# Minibinder design against formylmethanofuran dehydrogenase subunit D

Target sequence (possibly a single domain of the protein): MTLNAILITGRTINQGATIENKTSSDYQEATAYCELNPKDIGILGISPGSRVLVKTDHGDVVVKLKENIGNPDGMAFIPMGPWANAVVDPDTKGCGMPGFKGIPARIEPTDKKVLLMKELIARYK

Starting binder, 88 residues: GELERFEQEIYFYFGDNLALAFTFQEYFDDEDPDKTDFRLFVDLRKKDDDGDLKEFPLIDPSAEGKTMEELLDSNWEIFEEIIETLKN

Structure prediction before any mutation:
């Protein structure tokens, strides 16, 4: 039930761009997820919307799983932001520019909670 | 024409090793000045144990076509939550 993947991060179109007074909960829905293709989701044995633990040499984070049929096999994508920061190399500045090398990641189902944005931010103190 | 960029940064400091940086960018074409675009980036900047400054993006610019006031107004609750979390 563990998937080995290459993690890529990058900018996405903000899903809440038209919402006035965006909250951190709105931002969490727009960024605290990991995209995998259907084959890789099948290896994990869970459904889209389930929680996954993503582990790299830089840390770990719990996010929700989303399906993206366009992802190559073995590629995981997390949007740039507070959740991706927990698992990426700070020297890359979370950049998903063309040509960005991926980060080796292990992904597994989890019952752990997705942390709130304030909980992630507090870790920098 | 050429696209020109003006950039300003504002910092909120939390001790000696942590800052929240707001980067304000304005893009315009000097041959078509009515095409002005505003972008706002928000990131944390933290010194590691070796003294090296690391940058951690928090907010991607999401509302192209908005004025800077609109970008700030749309996200003010998020900014306030970040600042309050770091203050306390």
């Amino acid at each position: 039930m563990t998937l080995n993947a290459i993690l890529i991060t990058g900018r996405t179109i903000n899903q809440g761009a038209t919402i006035e007074n965006k909250t951190s909960s709105d931002y969490q829905e727009a960024t605290a997820y990991c995209e995998l293709n259907p084959k890789d989701i099948g290896i994990l044995g869970i459904s889209p919307g389930s929680r996954v633990l993503v582990k790299t040499d830089h840390g770990d984070v719990v996010v929700k799983l989303k399906e993206n049929i366009g992802n190559p096999d073995g590629m995981a994508f997390i949007p740039m932001g507070p959740w991706a920061n927990a698992v990426v190399d700070p020297d890359t500045k979370g950049c998903g520019m063309p040509g960005f090398k991926g980060i080796p990641a292990r992904i597994e189902p989890t019952d752990k909670k997705v942390l709130l944005m304030k909980e992630l931010i507090a870790r920098y103190k | 024409g050429e696209l020109e960029r003006f950039e300003q940064e504002i910092y909120f400091y939390f001790g000696d090793n942590l800052a929240l940086a707001f980067t304000f960018q304005e893009y315009f074409d000097d041959e078509d000045p009515d095409k002005t675009d505003f972008r706002l980036f928000v990131d944390l900047r933290k010194k590691d144990d070796d003294g090296d400054l690391k940058e951690f993006p928090l907010i991607d610019p999401s509302a192209e076509g908005k004025t800077m006031e609109e970008l700030l107004d749309s996200n003010w609750e998020i900014f306030e939550e970040i600042i309050e979390t770091l203050k306390n």

The site spans the target's helical stretch from M117 to Y124, the region from R11 to Y27, and a patch including M80, N85 and P90. The binder meets it mainly with strand 4 and helix 1. All structures and binding effects here are computed rather than measured, and may be mistaken.

Every swap is in the binder. Each variant is compared with the baseline, the best design so far, and its swaps carry forward only if it takes that place.

## Strand 4 and the face around the target's Y124

The first variant has K to D at position 46, F to M at 56 and S to T at 74. K46 hydrogen-bonds to the backbone of the target's Y124, F56 rests against its N85, P90 and Y124, and S74 shares a backbone hydrogen bond with its K22. The variant is predicted to bind far worse, and no reliable pose emerges. Aspartate cannot replace lysine as a hydrogen-bond donor and methionine lacks a flat ring, so either could contribute.

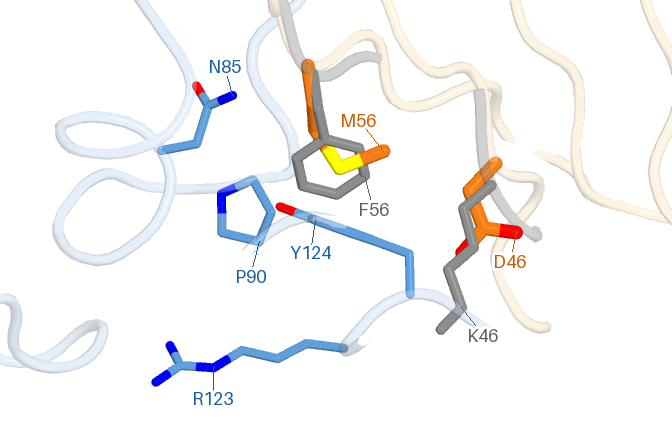
F to M at 56 and K to D at 46 near the target's N85, P90 and Y124, with old side chains gray, new ones orange and target residues blue. Dashes in these pictures mark polar contacts in a single prediction; a bond that most other predictions lack is treated as absent in the text.

Next come L to Y at position 44, E to I at 55 and L to N at 58. L44 contacts the target's Y124, and E55 only grazes its P90 and K93. L58 lies against the target's I121 and hydrogen-bonds through its backbone to Y27. These swaps are expected to hurt badly, leaving the binder's placement uncertain. Polar asparagine may be a poor partner for the greasy I121.

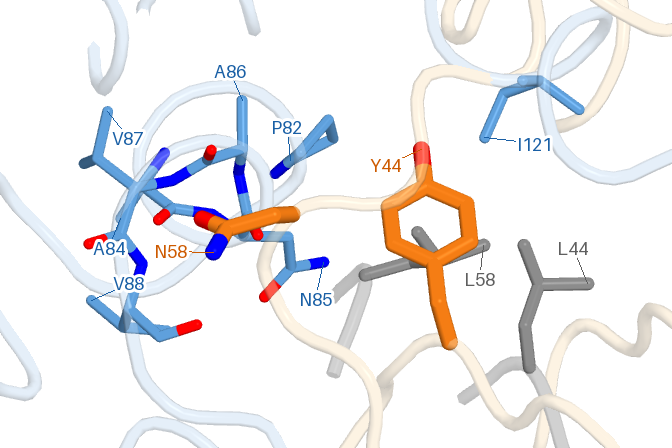
L to N at 58 and L to Y at 44, overlaid on the earlier pose near the target's P82, N85 and I121.

Another variant combines P to Y at position 57, L to M at 58 and N to H at 88. P57 sits against the target's M80 and K93, with a backbone hydrogen bond to N85. L58 meets the target's I121 and Y27, and the backbone of N88 bonds to its K125. By the model, binding is much less likely. H88 keeps its bond, but Y57 merely leans on N85, M58 loses both I121 and Y27, and the binder's K46 lets go of Y124. Strand 4 appears to seat less well.

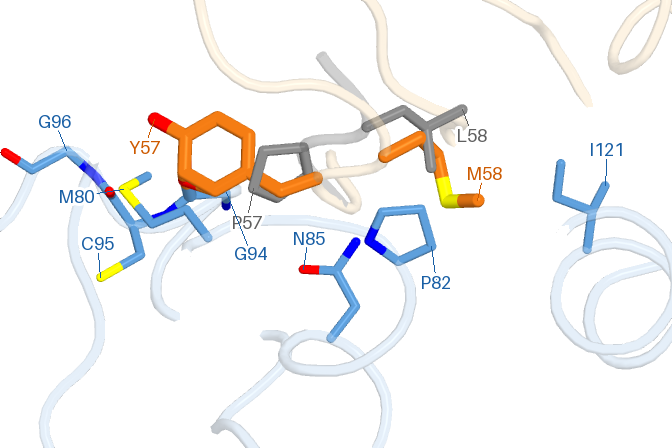
P to Y at 57 and L to M at 58 beside the target's M80, P82, N85 and I121.

## Strand 4 between the target's R11 and N85

F to D at position 41 comes with P to T at 57 and D to A at 60. F41 brushes the target's R11, D60 forms a salt bridge with it, and P57 contacts the target's M80, K93 and N85. Predicted binding is much worse. D41 takes over the salt bridge, A60 still touches and backbone-bonds to R11, and T57 keeps M80 and N85 but loses K93. Moving the charge may not replace the original pairing, and an aspartate in strand 3 could also unsettle the sheet.

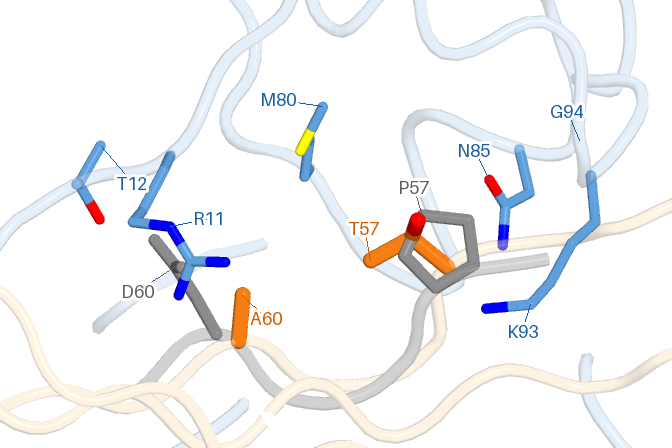
P to T at 57 and D to A at 60 with the target's R11, M80, N85 and K93.

The next swaps are L to M at position 18, L to Y at 58 and S to Y at 62. L18 touches the target's Y124, L58 its I121 and Y27, and S62 has no regular partner. This variant is far less likely to bind, by the model, which cannot place it convincingly. A tyrosine ring may be too large for the space leucine fills at 58.

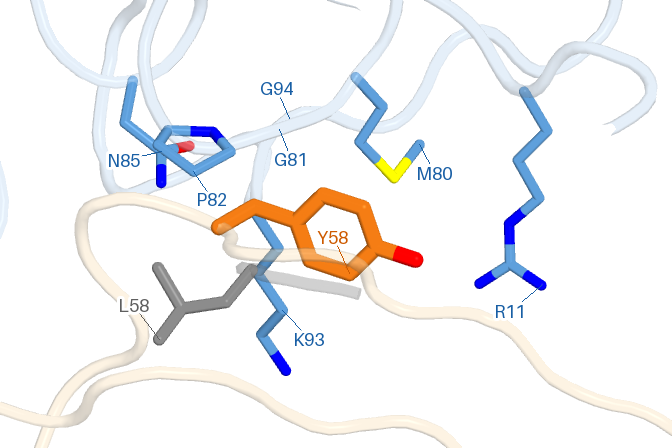
L to Y at 58, superimposed on the earlier pose by the target's M80, P82 and N85.

L to W at position 58 is paired with N to D at 75 and E to V at 81. Alongside L58's contacts with the target's I121 and Y27, N75 skims its K22, while E81 hydrogen-bonds to its S24 and lies along M117 and K118. The combination is expected to hurt severely and yields no dependable pose. Tryptophan is bulkier still, and valine has no side-chain group to bond to S24.

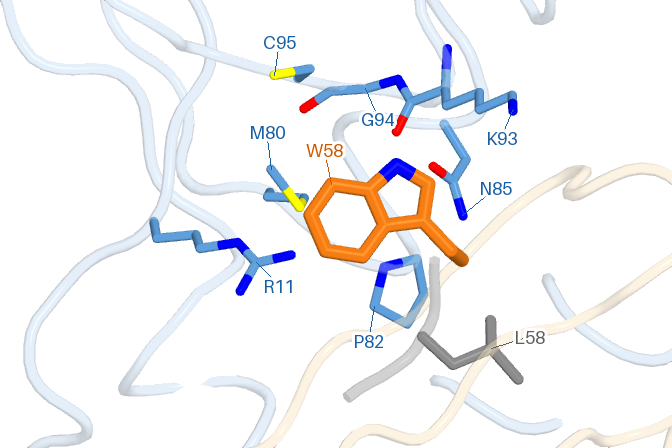
L to W at 58, placed on the earlier pose near the target's M80, P82 and N85.

A further variant carries P to D at position 57, S to K at 62 and T to D at 85. P57 meets the target's M80, K93 and N85, and S62 has no lasting contact. T85 nestles among the target's K118, I121 and A122, and its backbone bonds to K125. Binding is predicted to be far worse, with the complex left unresolved. Both aspartates put charge against partly nonpolar surfaces, which is probably costly.

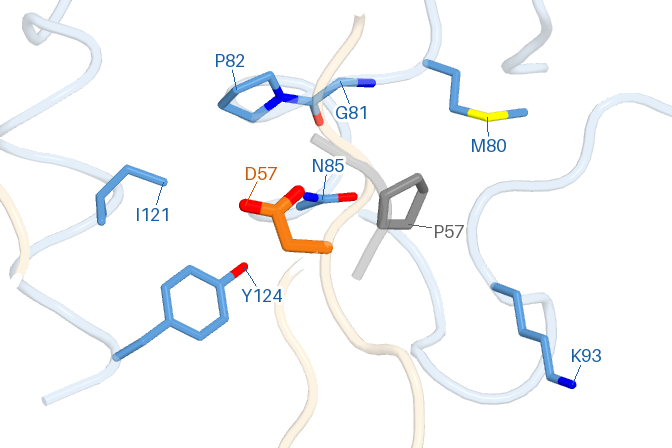
P to D at 57, overlaid on the earlier pose with the target's M80, N85 and K93.

P to T at position 57 returns, now with K to L at 66 and E to N at 77. P57 has its usual target partners, M80, K93 and N85. K66 lightly touches the target's T18, and E77 its K22 and T23. The model makes this variant less likely to bind. T57 again loses K93, L66 and N77 make only glancing contacts, and the binder's K54 loses its salt bridge to the target's D91. Proline's rigid ring may help hold this stretch in shape.

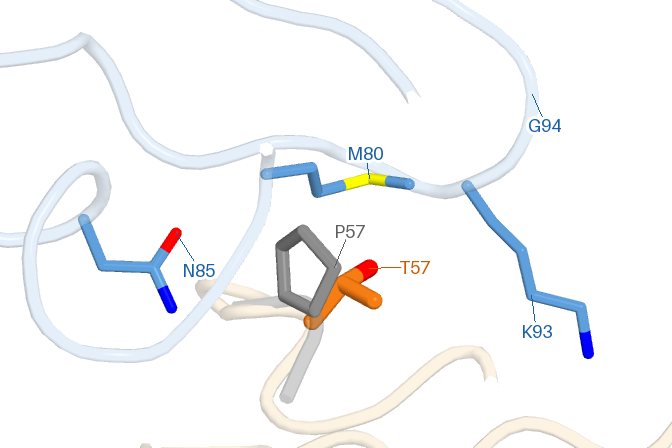
P to T at 57 next to the target's M80, N85 and K93.

## Strand 4 near the target's P90, and helix 1

Here the swaps are K to R at position 54, F to Y at 56 and P to V at 61. K54 rests on the target's P90 and pairs with its D91, F56 contacts its N85, P90 and Y124, and P61 has no consistent partner. The variant is predicted to bind better and becomes the baseline, with all three swaps retained.

Y56 preserves the ring's contacts, R54 keeps P90 without the salt bridge, and V61 grazes the target's R11 and K22. The binder's D60 now reaches the target's M80 and its S62 hydrogen-bonds to R11, although its R39 comes close to that like-charged arginine. Valine suits strands better than proline and may let its neighbors settle, but no single swap can take the credit.

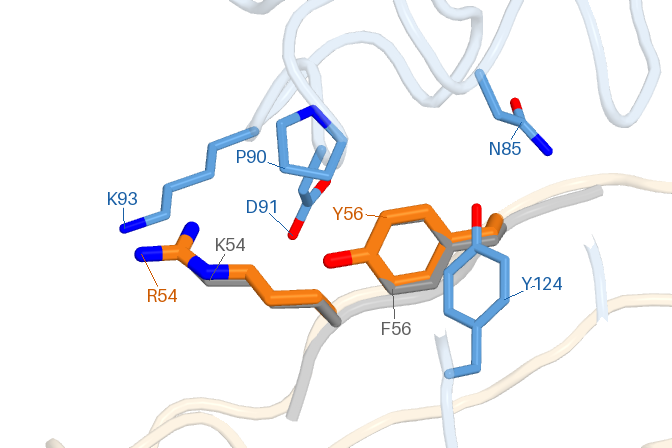
F to Y at 56 and K to R at 54 beside the target's N85, P90, D91 and Y124.

On this baseline, a variant makes E to P at position 55, K to E at 66 and E to D at 81. E55 just reaches the target's P90, K66 has no stable contact, and E81 engages its S24, M117 and K118. The swaps are expected to hurt greatly, and no trustworthy pose results. Aspartate keeps the charge but may be too short for S24, while proline could distort strand 4.

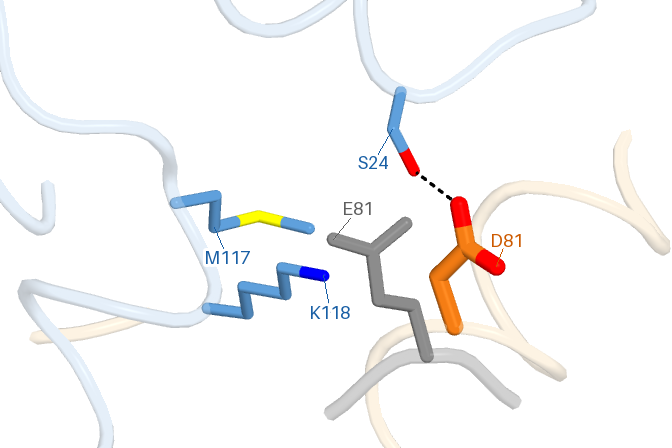
E to D at 81 with the target's S24, M117 and K118.

V to M at position 61 is tried with L to F at 86 and N to D at 88. V61 skims the target's R11 and K22, L86 contacts its I121, and N88 brushes its K125. The prediction is for much worse binding. M61 gains the target's Y27, F86 adds its Y124 and K125, and D88 remains marginal. Meanwhile the binder's L18, L58 and S74 lose contacts with Y124, P82 and K22 respectively. The larger side chains may win their contacts by displacing others.

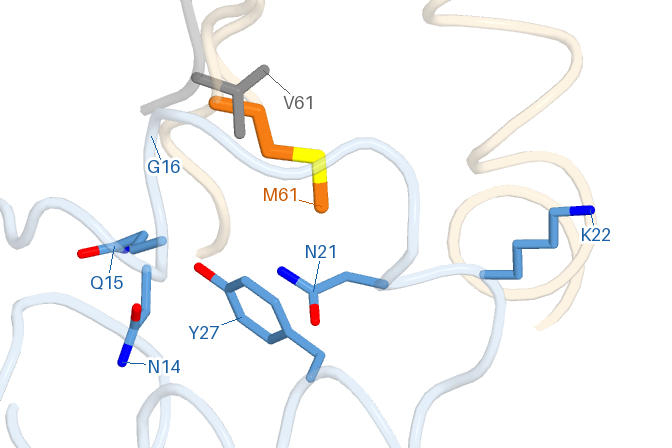
V to M at 61 near the target's K22 and Y27.

The following variant has K to F at position 46, Y to H at 56 and K to N at 66. K46 lies against the target's Y124 and bonds to its backbone, Y56 touches its N85, P90 and Y124, and K66 is unengaged. By the model, it is far less likely to bind. H56 keeps those partners and adds hydrogen bonds to N85 and Y124, while N66 stays free. F46 contacts P90 and Y124 but cannot make lysine's bond, and the binder's I78 leaves the target's K22. The new hydrogen bonds apparently do not offset the losses.

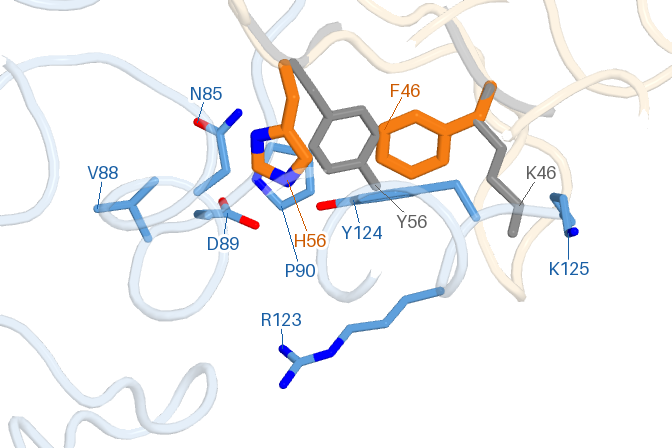
Y to H at 56 and K to F at 46 among the target's N85, P90 and Y124.

R to H at position 54 joins P to T at 57 and K to L at 66. R54 leans on the target's P90, P57 meets its M80 and N85, and K66 has no regular partner. This set is expected to hurt. H54 adds a hydrogen bond to the target's D91, L66 finds its I19, and T57 keeps proline's partners. However, the binder's L58, D60 and S62 lose P82, M80 and R11 respectively, again suggesting that proline positions the residues after it.

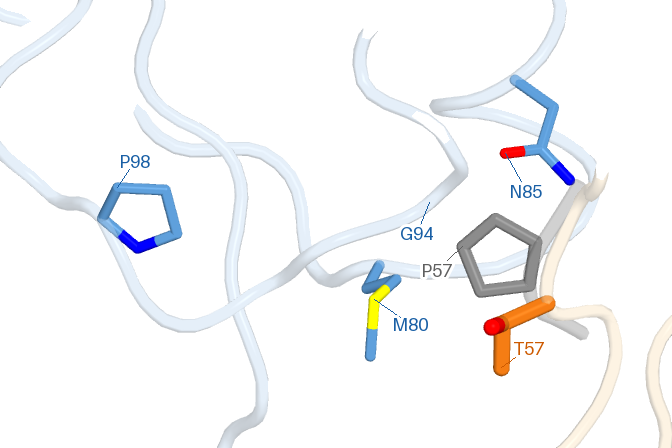
P to T at 57 beside the target's M80 and N85.

Another combination is L to F at position 58, I to V at 78 and E to Y at 81. L58 now contacts the target's Y27, P82 and I121, I78 its K22, T23, Y27 and M117, and E81 its S24, M117 and K118. The variant is predicted to bind far worse and has no credible pose. Position 58 seems to need leucine's particular shape, though trimming I78 and replacing E81 may matter as much.

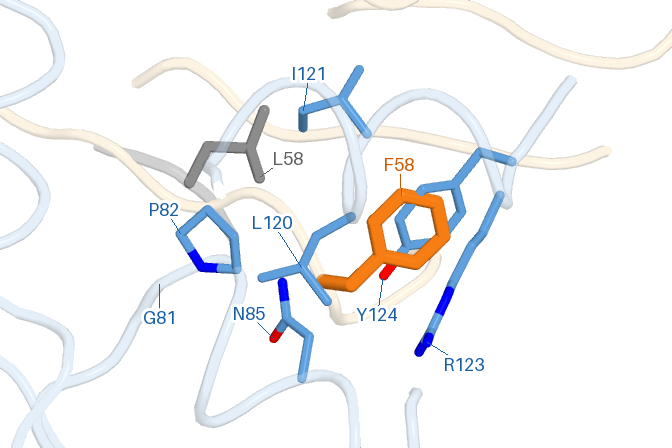
L to F at 58, superimposed on the earlier pose near the target's P82, N85 and I121.

## The end of strand 4 and the rim

S to G at position 62 accompanies E to M at 77 and N to F at 88. S62 hydrogen-bonds to the target's R11, E77 rests on its T23, and N88 grazes its K125. Binding becomes much less likely, by the model, and the pose is uncertain. Glycine removes the serine hydroxyl and may loosen the strand, while the other swaps put greasy groups at probably exposed positions.

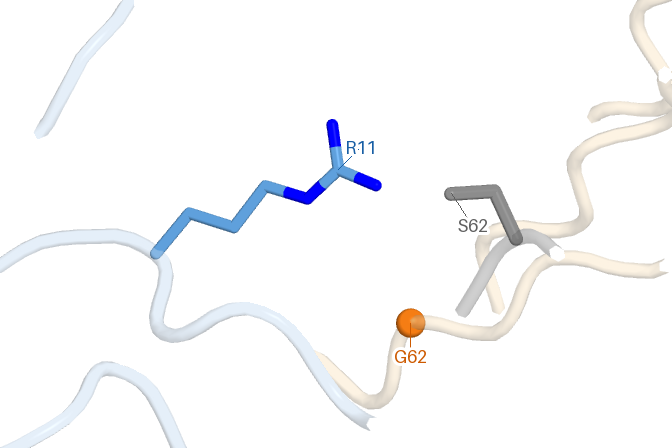
S to G at 62, overlaid on the earlier pose with the target's R11.

F to W at position 41 and P to L at 57 are combined with S to G at 62. F41 brushes the target's M80, P57 contacts its M80 and N85, and S62 bonds to its R11. Together they are expected to hurt substantially. L57 keeps proline's partners, but W41 finds none and G62 only skims the target's G16. The binder's D60 trades M80 for a backbone bond to Y27. A more flexible strand and the lost R11 bond are plausible causes.

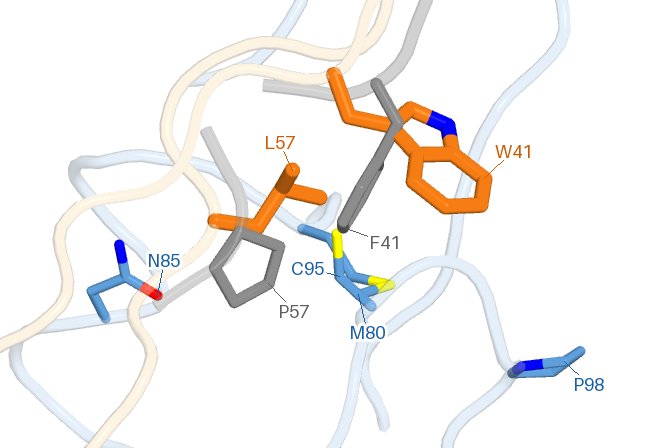
P to L at 57 and F to W at 41 near the target's M80 and N85.

A to S at position 63, G to T at 65 and K to R at 87 all replace residues with no steady hold on the target. The variant is predicted to bind better and becomes the baseline. None of the new side chains makes a lasting contact either, so the contacts do not explain the gain.

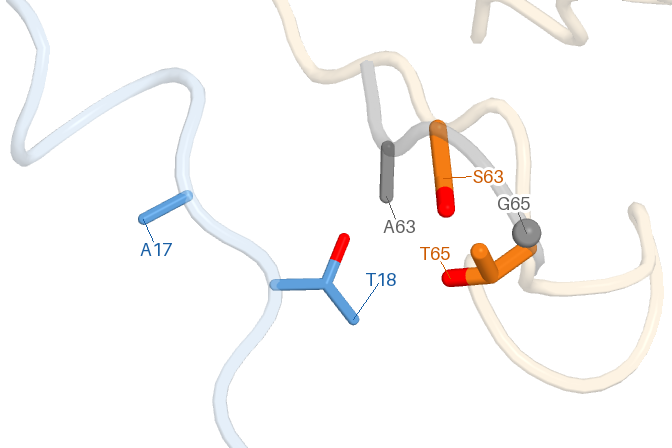
A to S at 63 and G to T at 65 near the target's A17 and T18.

## What the target wants from a binder

The best design overall: GELERFEQEIYFYFGDNLALAFTFQEYFDDEDPDKTDFRLFVDLRKKDDDGDLREYPLIDVSSETKTMEELLDSNWEIFEEIIETLRN

It adds R54, Y56, V61, S63, T65 and R87 to the starting binder, is predicted to bind better, and has a confidently modelled interface.

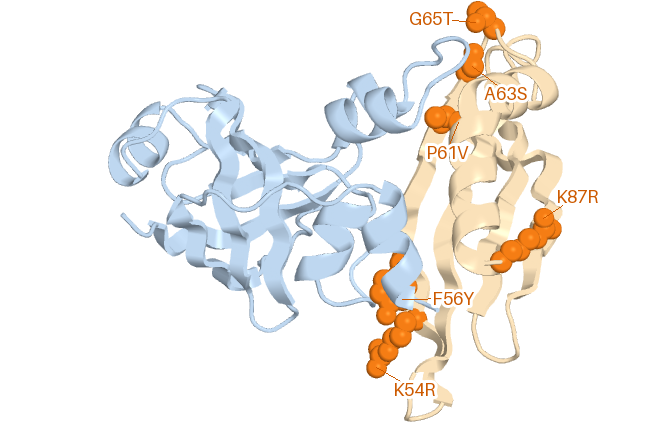
The final complex, with the target pale blue, the binder pale orange and side chains changed from the start as orange spheres.

The predictions favor keeping the center of strand 4, though grouped swaps leave each position's role an inference. Position 56 suits phenylalanine or tyrosine against the target's N85, P90 and Y124. Position 57 favors proline by M80 and N85, and 58 favors leucine against P82 and I121. The binder's D60 and S62 offer an acid and a hydroxyl to the target's R11. Around the target's Y124, the favored arrangement is leucines at 18 and 44, with lysine at 46 bonding to the backbone.

On helix 1, the predictions favor I78, I82, T85 and L86 as a largely nonpolar face over the target's M117 and I121, with a full-length glutamate at 81 reaching S24.

They argue against rings or polar groups at 58, replacing P57 or E81, glycine at 62, and acids at 46 or 85. Extra contacts from bulkier side chains are no assurance of better predicted binding when established ones are lost.